Client: The target is a HicA family toxin, the toxin component of a toxin-antitoxin system from Bacillota.

Target sequence: MLEGTIFMKSYSSRELLEILKKDGWYEVHCTGDHHQYKHPVKKGRVTLTHPRKDVPEGTARNILKQAGIDVRD

Starting nanobody, numbered sequentially: QVQLVESGGGVVQTGDSLMLSCTVSGHISNLIFMGWFRQTPRKQREFVAAINVIAGTTIYGNSVKGRFTVSRDNAKNMVYLRMNSLKPEDTAVYFCAVIIVGRSDDGEREDFKYWGQGTQVTVSS

Folding the sequences together gives this model.
Amino acid sequence: MLEGTIFMKSYSSRELLEILKKDGWYEVHCTGDHHQYKHPVKKGRVTLTHPRKDVPEGTARNILKQAGIDVRD
Amino acid sequence: QVQLVESGGGVVQTGDSLMLSCTVSGHISNLIFMGWFRQTPRKQREFVAAINVIAGTTIYGNSVKGRFTVSRDNAKNMVYLRMNSLKPEDTAVYFCAVIIVGRSDDGEREDFKYWGQGTQVTVSS
């Protein structure tokens, strides 16, 4: 039953990266698949494992929350 | 070595518009952000606006959103700040800023921030 089984919306790491870049995040460090980003205004760093075909919704939400990006839309 | 020269500051009236310019020169091949900050004597430096050179997107501080516009001249490596509907609260020294990503001695990527000397904007009642 597909409508009773929630088909979770997932992002690719590429989709998440595009969202981060549009918000102003830029890469400052990369170790293996772990890319670290900074923002000219926002404090802290965001780490994205890339490439990944599917990033679980919870993980994607946490990345966007760390980046201070509104996820309602 | 990167040099930033601001211009366009001055004294204006409440409600006026003003445009600031910044020319960026030197070793700028890895430039990723150009933007503006401002400083009053009693407050910490406040972010105003920036443009991502790679993505072309713009970012604004909450206090200026809707009134200020940042833009860039790609051919001349200039960044502009158009300030509309100016208020006395906008009175500050405005600093041009850029971010360049280069490589450290280890070969790892590092960001470098550069600042201009600032230009005074004064908004009277």

Consultant: Every structure and outcome here is a model's prediction, untested by experiment.

Client: The first step changes the nanobody's isoleucine 32 to proline, threonine 57 to isoleucine and glutamate 110 to aspartate, one in each binding loop, or CDR. What do the original residues touch?

Consultant: That is unknown, because the starting design has no reliable placement on the target. Predicted affinity stays about level and the placement remains uncertain, so we keep the start.

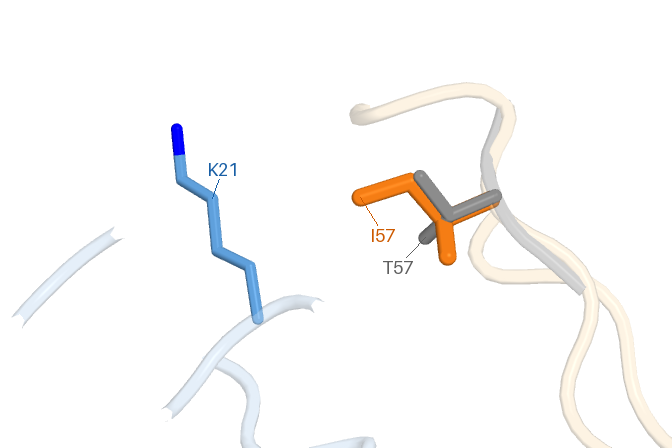
Threonine 57 to isoleucine near target Lys21, with the old binder laid onto the new pose, the old side chain gray, the new one orange and the target blue. The close-ups each come from a single predicted structure, whose polar contacts are dashed; the text follows the consensus of the predictions, so the two can differ.

Client: What about phenylalanine 33 to proline, in CDR1?

Consultant: Phe33 has no assignable partners yet. The predicted effect is negative. The variant is also poorly placed, though losing an aromatic ring and constraining the backbone could both matter.

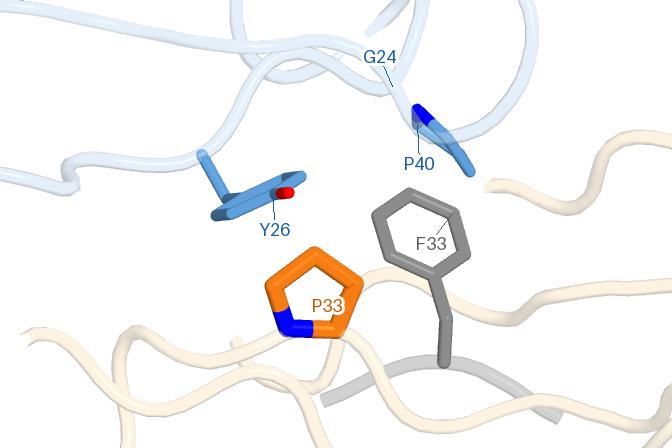
Phenylalanine 33 to proline, with target Gly24, Tyr26 and Pro40.

Client: Suppose we combine phenylalanine 33 to leucine with threonine 57 to serine and isoleucine 59 to glycine, both in CDR2?

Consultant: Their original contacts are likewise unknown. This variant comes out behind in the prediction, with no dependable binding mode. All three side chains shrink, which may remove useful surface, but the blame cannot be divided.

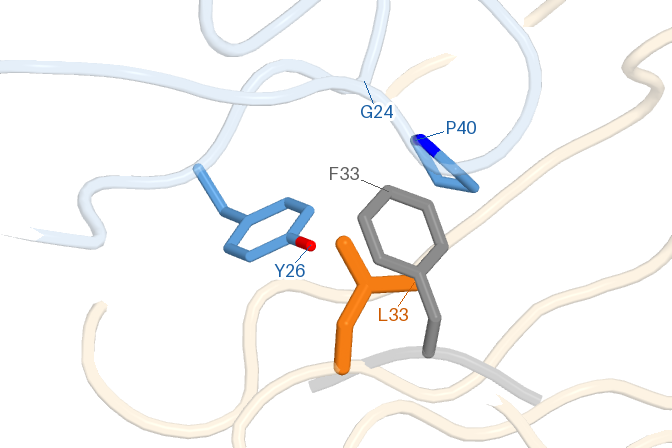
Phenylalanine 33 to leucine, with target Gly24, Tyr26 and Pro40.

Client: And phenylalanine 33 to isoleucine alone?

Consultant: Again starting from unknown contacts, predicted affinity falls. There is no trustworthy interface to inspect, but being hydrophobic seems insufficient at 33; a flat ring may matter.

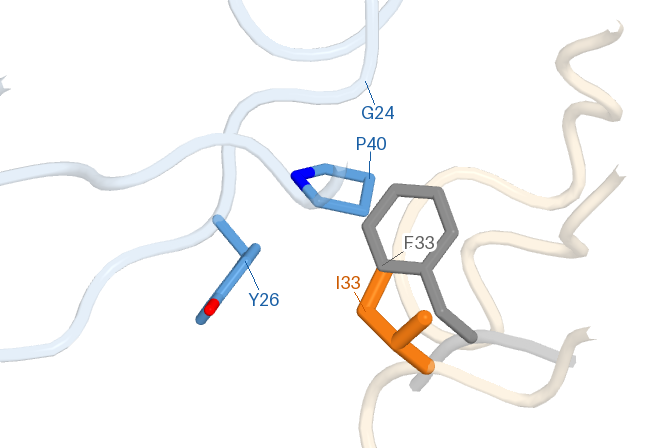
Phenylalanine 33 to isoleucine, with target Gly24, Tyr26 and Pro40.

Client: How does threonine 57 to tryptophan fare?

Consultant: Thr57 has no established partner, and the prediction hardly moves. The much larger side chain leaves the docking unresolved.

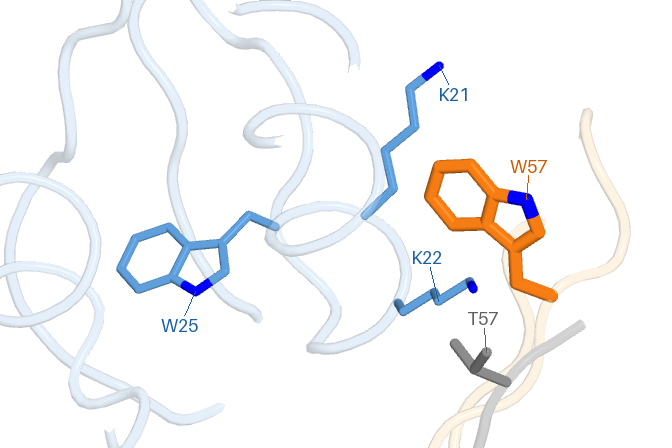
Threonine 57 to tryptophan, with target Lys21, Lys22 and Trp25.

Client: In CDR3, what happens with glutamate 108 to aspartate?

Consultant: Glu108 cannot be placed against the target either. The two designs are about equal by the score. The substitution keeps the charge on a shorter side chain, and the complex stays uncertain.

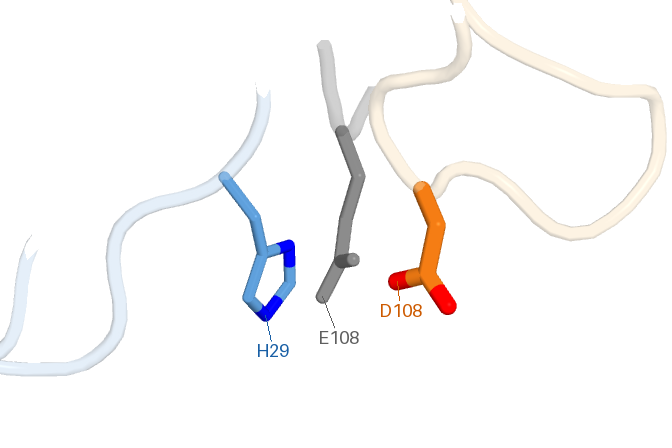
Glutamate 108 to aspartate, with target His29.

Client: And phenylalanine 112 to tryptophan, also in CDR3?

Consultant: Phe112's contacts are unknown too. Predicted affinity rises sharply, making this the best design so far. The nanobody now has a credible placement, with Trp112 resting against the target's Pro40 and hydrogen bonding to its backbone. Tryptophan offers a broader ring and an NH donor that phenylalanine lacks, which plausibly anchors the complex on this target loop.

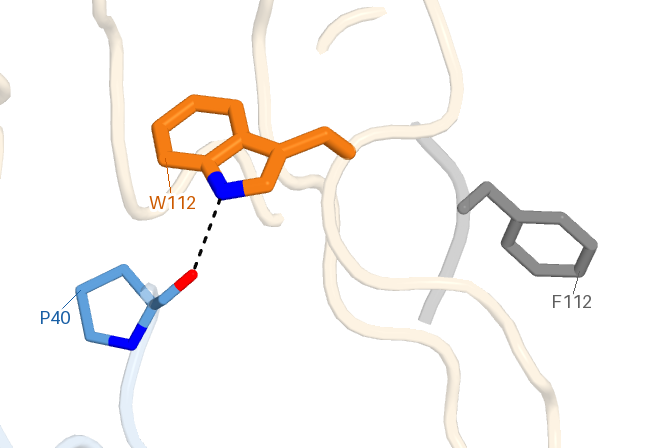
Phenylalanine 112 to tryptophan beside target Pro40, with the old binder laid onto the new pose.

Client: With Trp112 carried forward, what does threonine 57 to tyrosine do?

Consultant: Thr57 hydrogen bonds to the backbone of Lys21 and lies against Lys22, both in a target helix. The predicted effect is neutral, so threonine stays. Tyr57 loses the bond but leans on both lysines, perhaps an even trade.

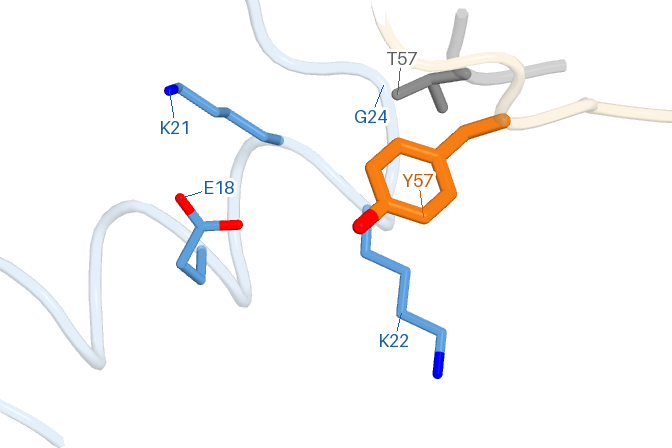
Threonine 57 to tyrosine, with target Glu18, Lys21, Lys22 and Gly24.

Client: Consider isoleucine 32 to threonine, isoleucine 99 to valine and aspartate 105 to glutamate together.

Consultant: Ile32 contacts Tyr26 on a target strand. In CDR3, Ile99 touches the target's Tyr26 and Pro40, and Asp105 its His29. The modelled interface deteriorates. Thr32 and Val99 still meet Tyr26, but Val99 no longer reaches Pro40, and Glu105 has no lasting partner. Thinner hydrophobic packing is a possible cause, though no substitution is isolated.

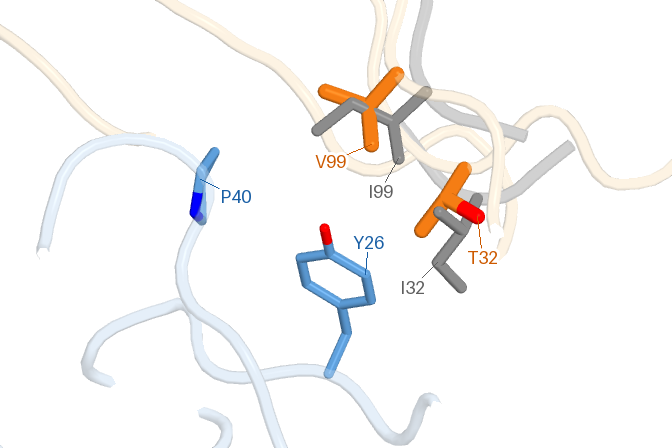
Isoleucine 99 to valine and isoleucine 32 to threonine, with target Tyr26 and Pro40.

Client: What about phenylalanine 33 to tyrosine?

Consultant: In the docked design, Phe33 sits against the target's Gly24, Tyr26 and Pro40. The variant comes out ahead in the prediction and becomes the best design so far. Tyr33 keeps those contacts and adds a hydrogen bond to the Gly24 backbone. Its hydroxyl probably supplies the gain while the ring preserves the fit.

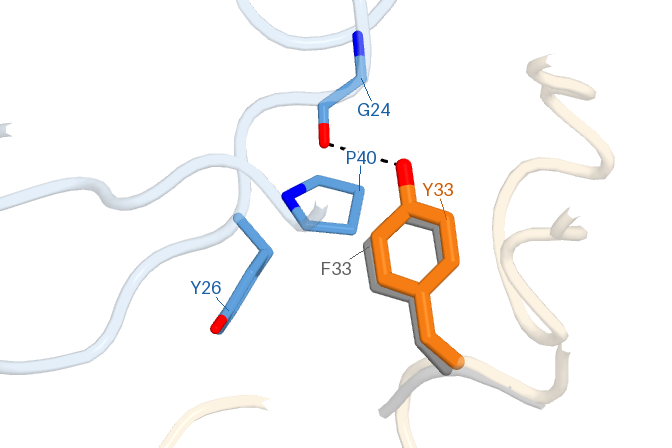
Phenylalanine 33 to tyrosine, with target Gly24, Tyr26 and Pro40.

Client: Building on Tyr33 and Trp112, we take aspartate 105 to asparagine, glutamate 108 to aspartate and aspartate 111 to leucine. What follows?

Consultant: Asp105 touches the target's His29, and Glu108 has no consistent contact. Asp111 hydrogen bonds to the target's Tyr26 and forms a salt bridge with its Lys38. Predicted affinity falls steeply, and the nanobody loses its reliable placement. Removing two negative charges may hurt, or leucine may fit badly at 111; this step cannot separate those explanations.

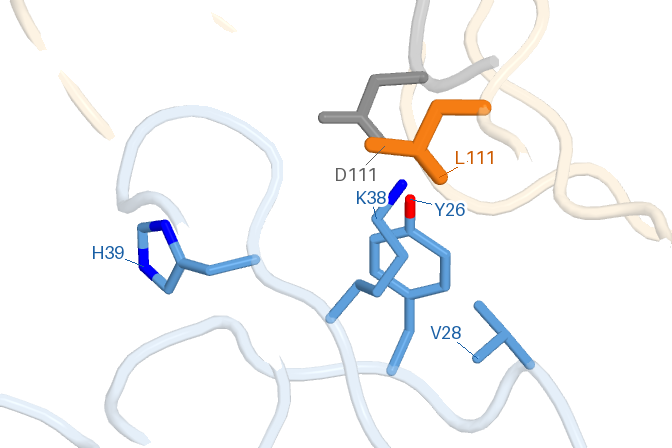
Aspartate 111 to leucine near target Tyr26, Val28, Lys38 and His39, with the variant laid onto the earlier design's pose.

Client: What if glutamate 108 to aspartate is made alone on this background?

Consultant: Glu108 has no regular partner, and predicted affinity is essentially unchanged, so we keep it. Asp108 does form a salt bridge with the target's Arg45. An exposed charge pair may gain little over contact with water.

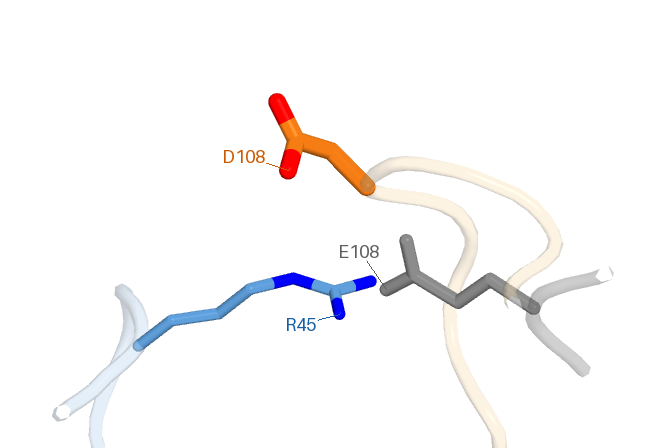
Glutamate 108 to aspartate near target Arg45, with the old binder laid onto the new pose.

Client: How about isoleucine 32 to valine, tyrosine 33 to phenylalanine and threonine 57 to glutamate?

Consultant: Ile32 meets the target's Tyr26. Tyr33 lies against Gly24, Tyr26 and Pro40 and bonds to the Gly24 backbone, while Thr57 bonds to that of Lys21. The combination is inferior by the score. Val32 and Phe33 retain the packing and Glu57 touches the target's Lys22, but both hydrogen bonds vanish. That fits the earlier benefit of Tyr33's hydroxyl, though the other substitutions may contribute.

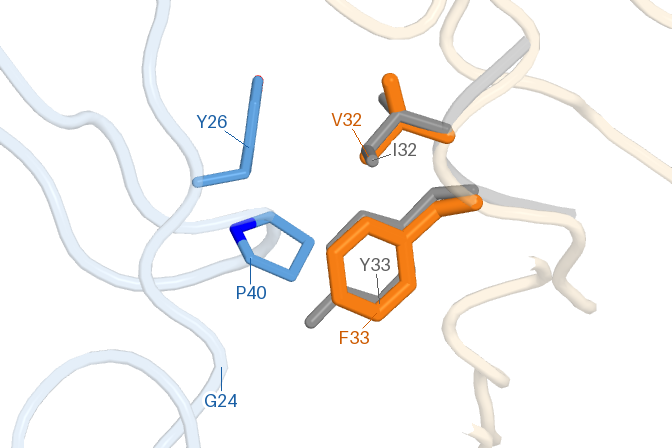
Tyrosine 33 to phenylalanine and isoleucine 32 to valine, with target Gly24, Tyr26 and Pro40.

Client: Does arginine 109 to glutamate, in CDR3, make a difference?

Consultant: Arg109 only grazes the target's Lys38. The variant comes out level in the prediction and is set aside. Glu109 finds no stable partner, so this position is probably too peripheral for a charge reversal to matter.

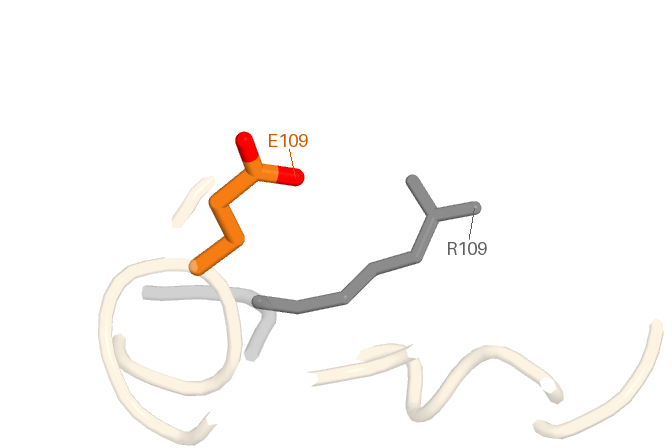
Arginine 109 to glutamate, with no target residue close enough to draw.

Client: And tyrosine 33 to tryptophan?

Consultant: Tyr33 has its Gly24 hydrogen bond and its packing against the target's Gly24, Tyr26 and Pro40. Here the predicted effect is negative. Trp33 touches the same residues without the bond. Elsewhere, the nanobody's Thr57 loses its bond to Lys21, and its Glu110 gains contact with the target's Val28. The larger ring seems to shift the fit without replacing the hydroxyl.

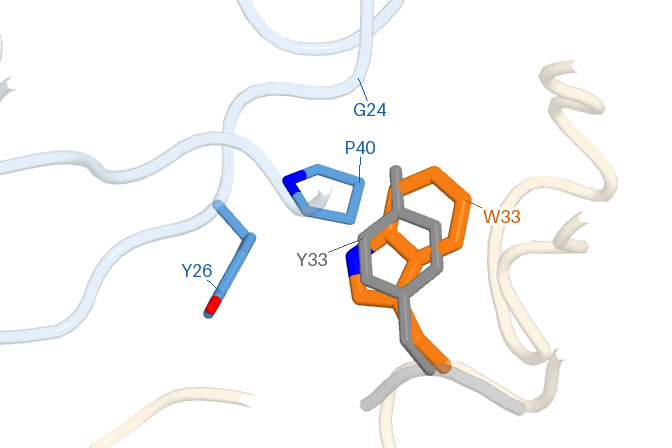
Tyrosine 33 to tryptophan, with target Gly24, Tyr26 and Pro40.

Client: What comes of aspartate 105 to threonine?

Consultant: Asp105 rests against the target's His29. The modelled interface is about as good as before, and we keep aspartate. Thr105 makes no persistent contact, suggesting that neither the His29 contact nor this charge contributes much.

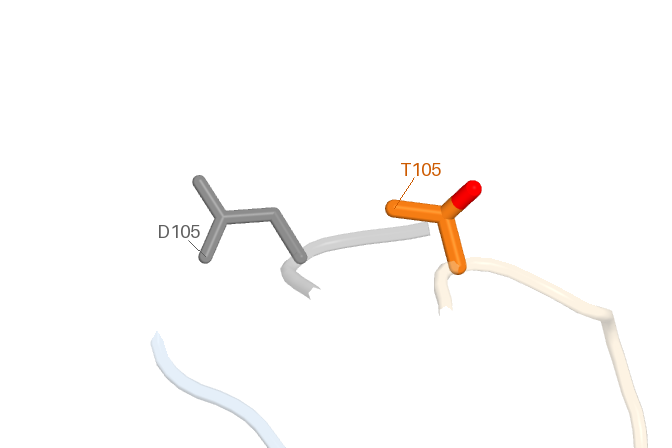
Aspartate 105 to threonine, with the old binder laid onto the new pose and no target residue close enough to draw.

Client: Suppose we make tyrosine 33 to valine, isoleucine 99 to alanine and glutamate 108 to glutamine?

Consultant: Tyr33 and Ile99 both cover the target's Tyr26 and Pro40, with Tyr33 also bonding to Gly24; Glu108 is largely free. The variant comes out far behind in the prediction and cannot be placed reliably. Shrinking two side chains over the same patch probably hollows out the interface, although their separate shares are unknown.

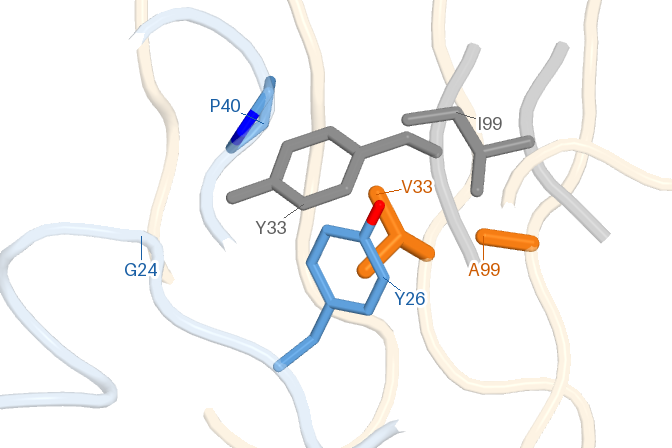
Tyrosine 33 to valine and isoleucine 99 to alanine, with target Gly24, Tyr26 and Pro40.

Client: What about alanine 55 to aspartate in CDR2, with glutamate 108 to aspartate and aspartate 111 to proline?

Consultant: Ala55 and Glu108 lack steady partners, while Asp111 bonds to the target's Tyr26 and pairs with its Lys38. The modelled interface improves, and all three substitutions are kept. Asp55 brushes the target's Lys21, Asp108 its Lys38, and Pro111 its Tyr26, Lys38, His39 and Pro40.

These faint contacts do not explain the gain. Proline may stiffen CDR3 beside Trp112, and the aspartates may suit the nearby lysines, but Asp108 alone was neutral and the other two are never isolated. The salt bridge at 111 is evidently dispensable in this combination.

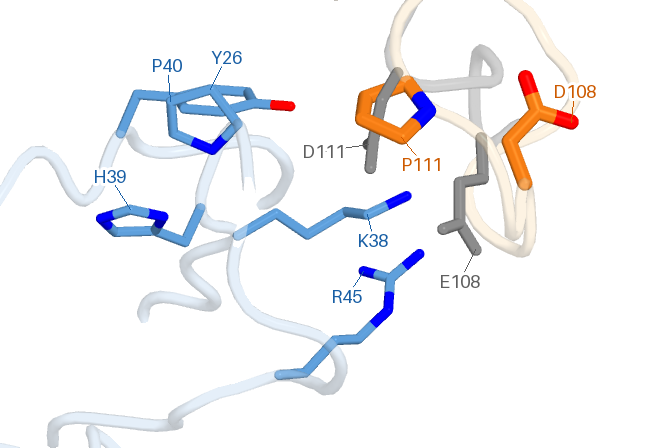
Aspartate 111 to proline and glutamate 108 to aspartate, with target Tyr26, Lys38, His39, Pro40 and Arg45.

Client: Which design is best overall?

Consultant: That one, carrying Tyr33, Asp55, Asp108, Pro111 and Trp112. It is far superior to the start by the score, and its interface is predicted with confidence.

Final sequence: QVQLVESGGGVVQTGDSLMLSCTVSGHISNLIYMGWFRQTPRKQREFVAAINVIDGTTIYGNSVKGRFTVSRDNAKNMVYLRMNSLKPEDTAVYFCAVIIVGRSDDGDREPWKYWGQGTQVTVSS

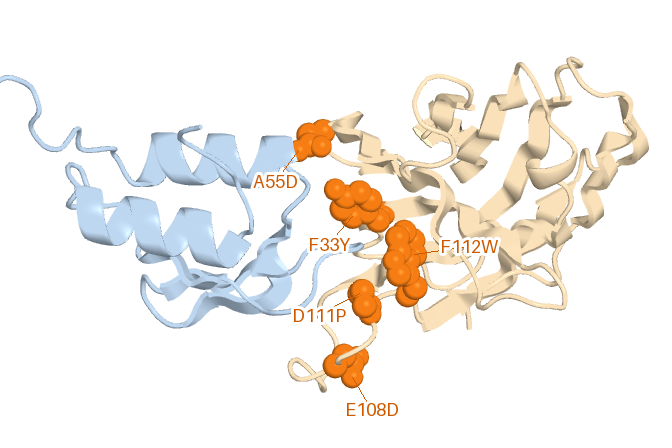
The whole final complex, with the target pale blue, the binder pale orange and the side chains that differ from the start as orange spheres.

Client: So what does this target want from a binder?

Consultant: The predictions favor hydrophobic cover over the target's Tyr26 and Pro40, secured by hydrogen bonds to its backbone. The clearest preferences are aromatic side chains that can donate those bonds: tryptophan at binder position 112 for Pro40, and tyrosine at 33 for Gly24.

Nonpolar binder residues surround them: Ile32 on Tyr26, Ile99 on Tyr26 and Pro40, Val101 on Tyr26 and Val28, Ile59 on Pro40, and the framework's Phe47 on Val41. Their individual importance is untested. Positions 57, 105, 108 and 109 tolerate the single substitutions tried, and an added salt bridge need not help.

The predictions argue against proline, aliphatic residues or tryptophan at 33. More tentatively, since those substitutions come in groups, they discourage shrinking Ile32 or Ile99, and favor proline over leucine at 111.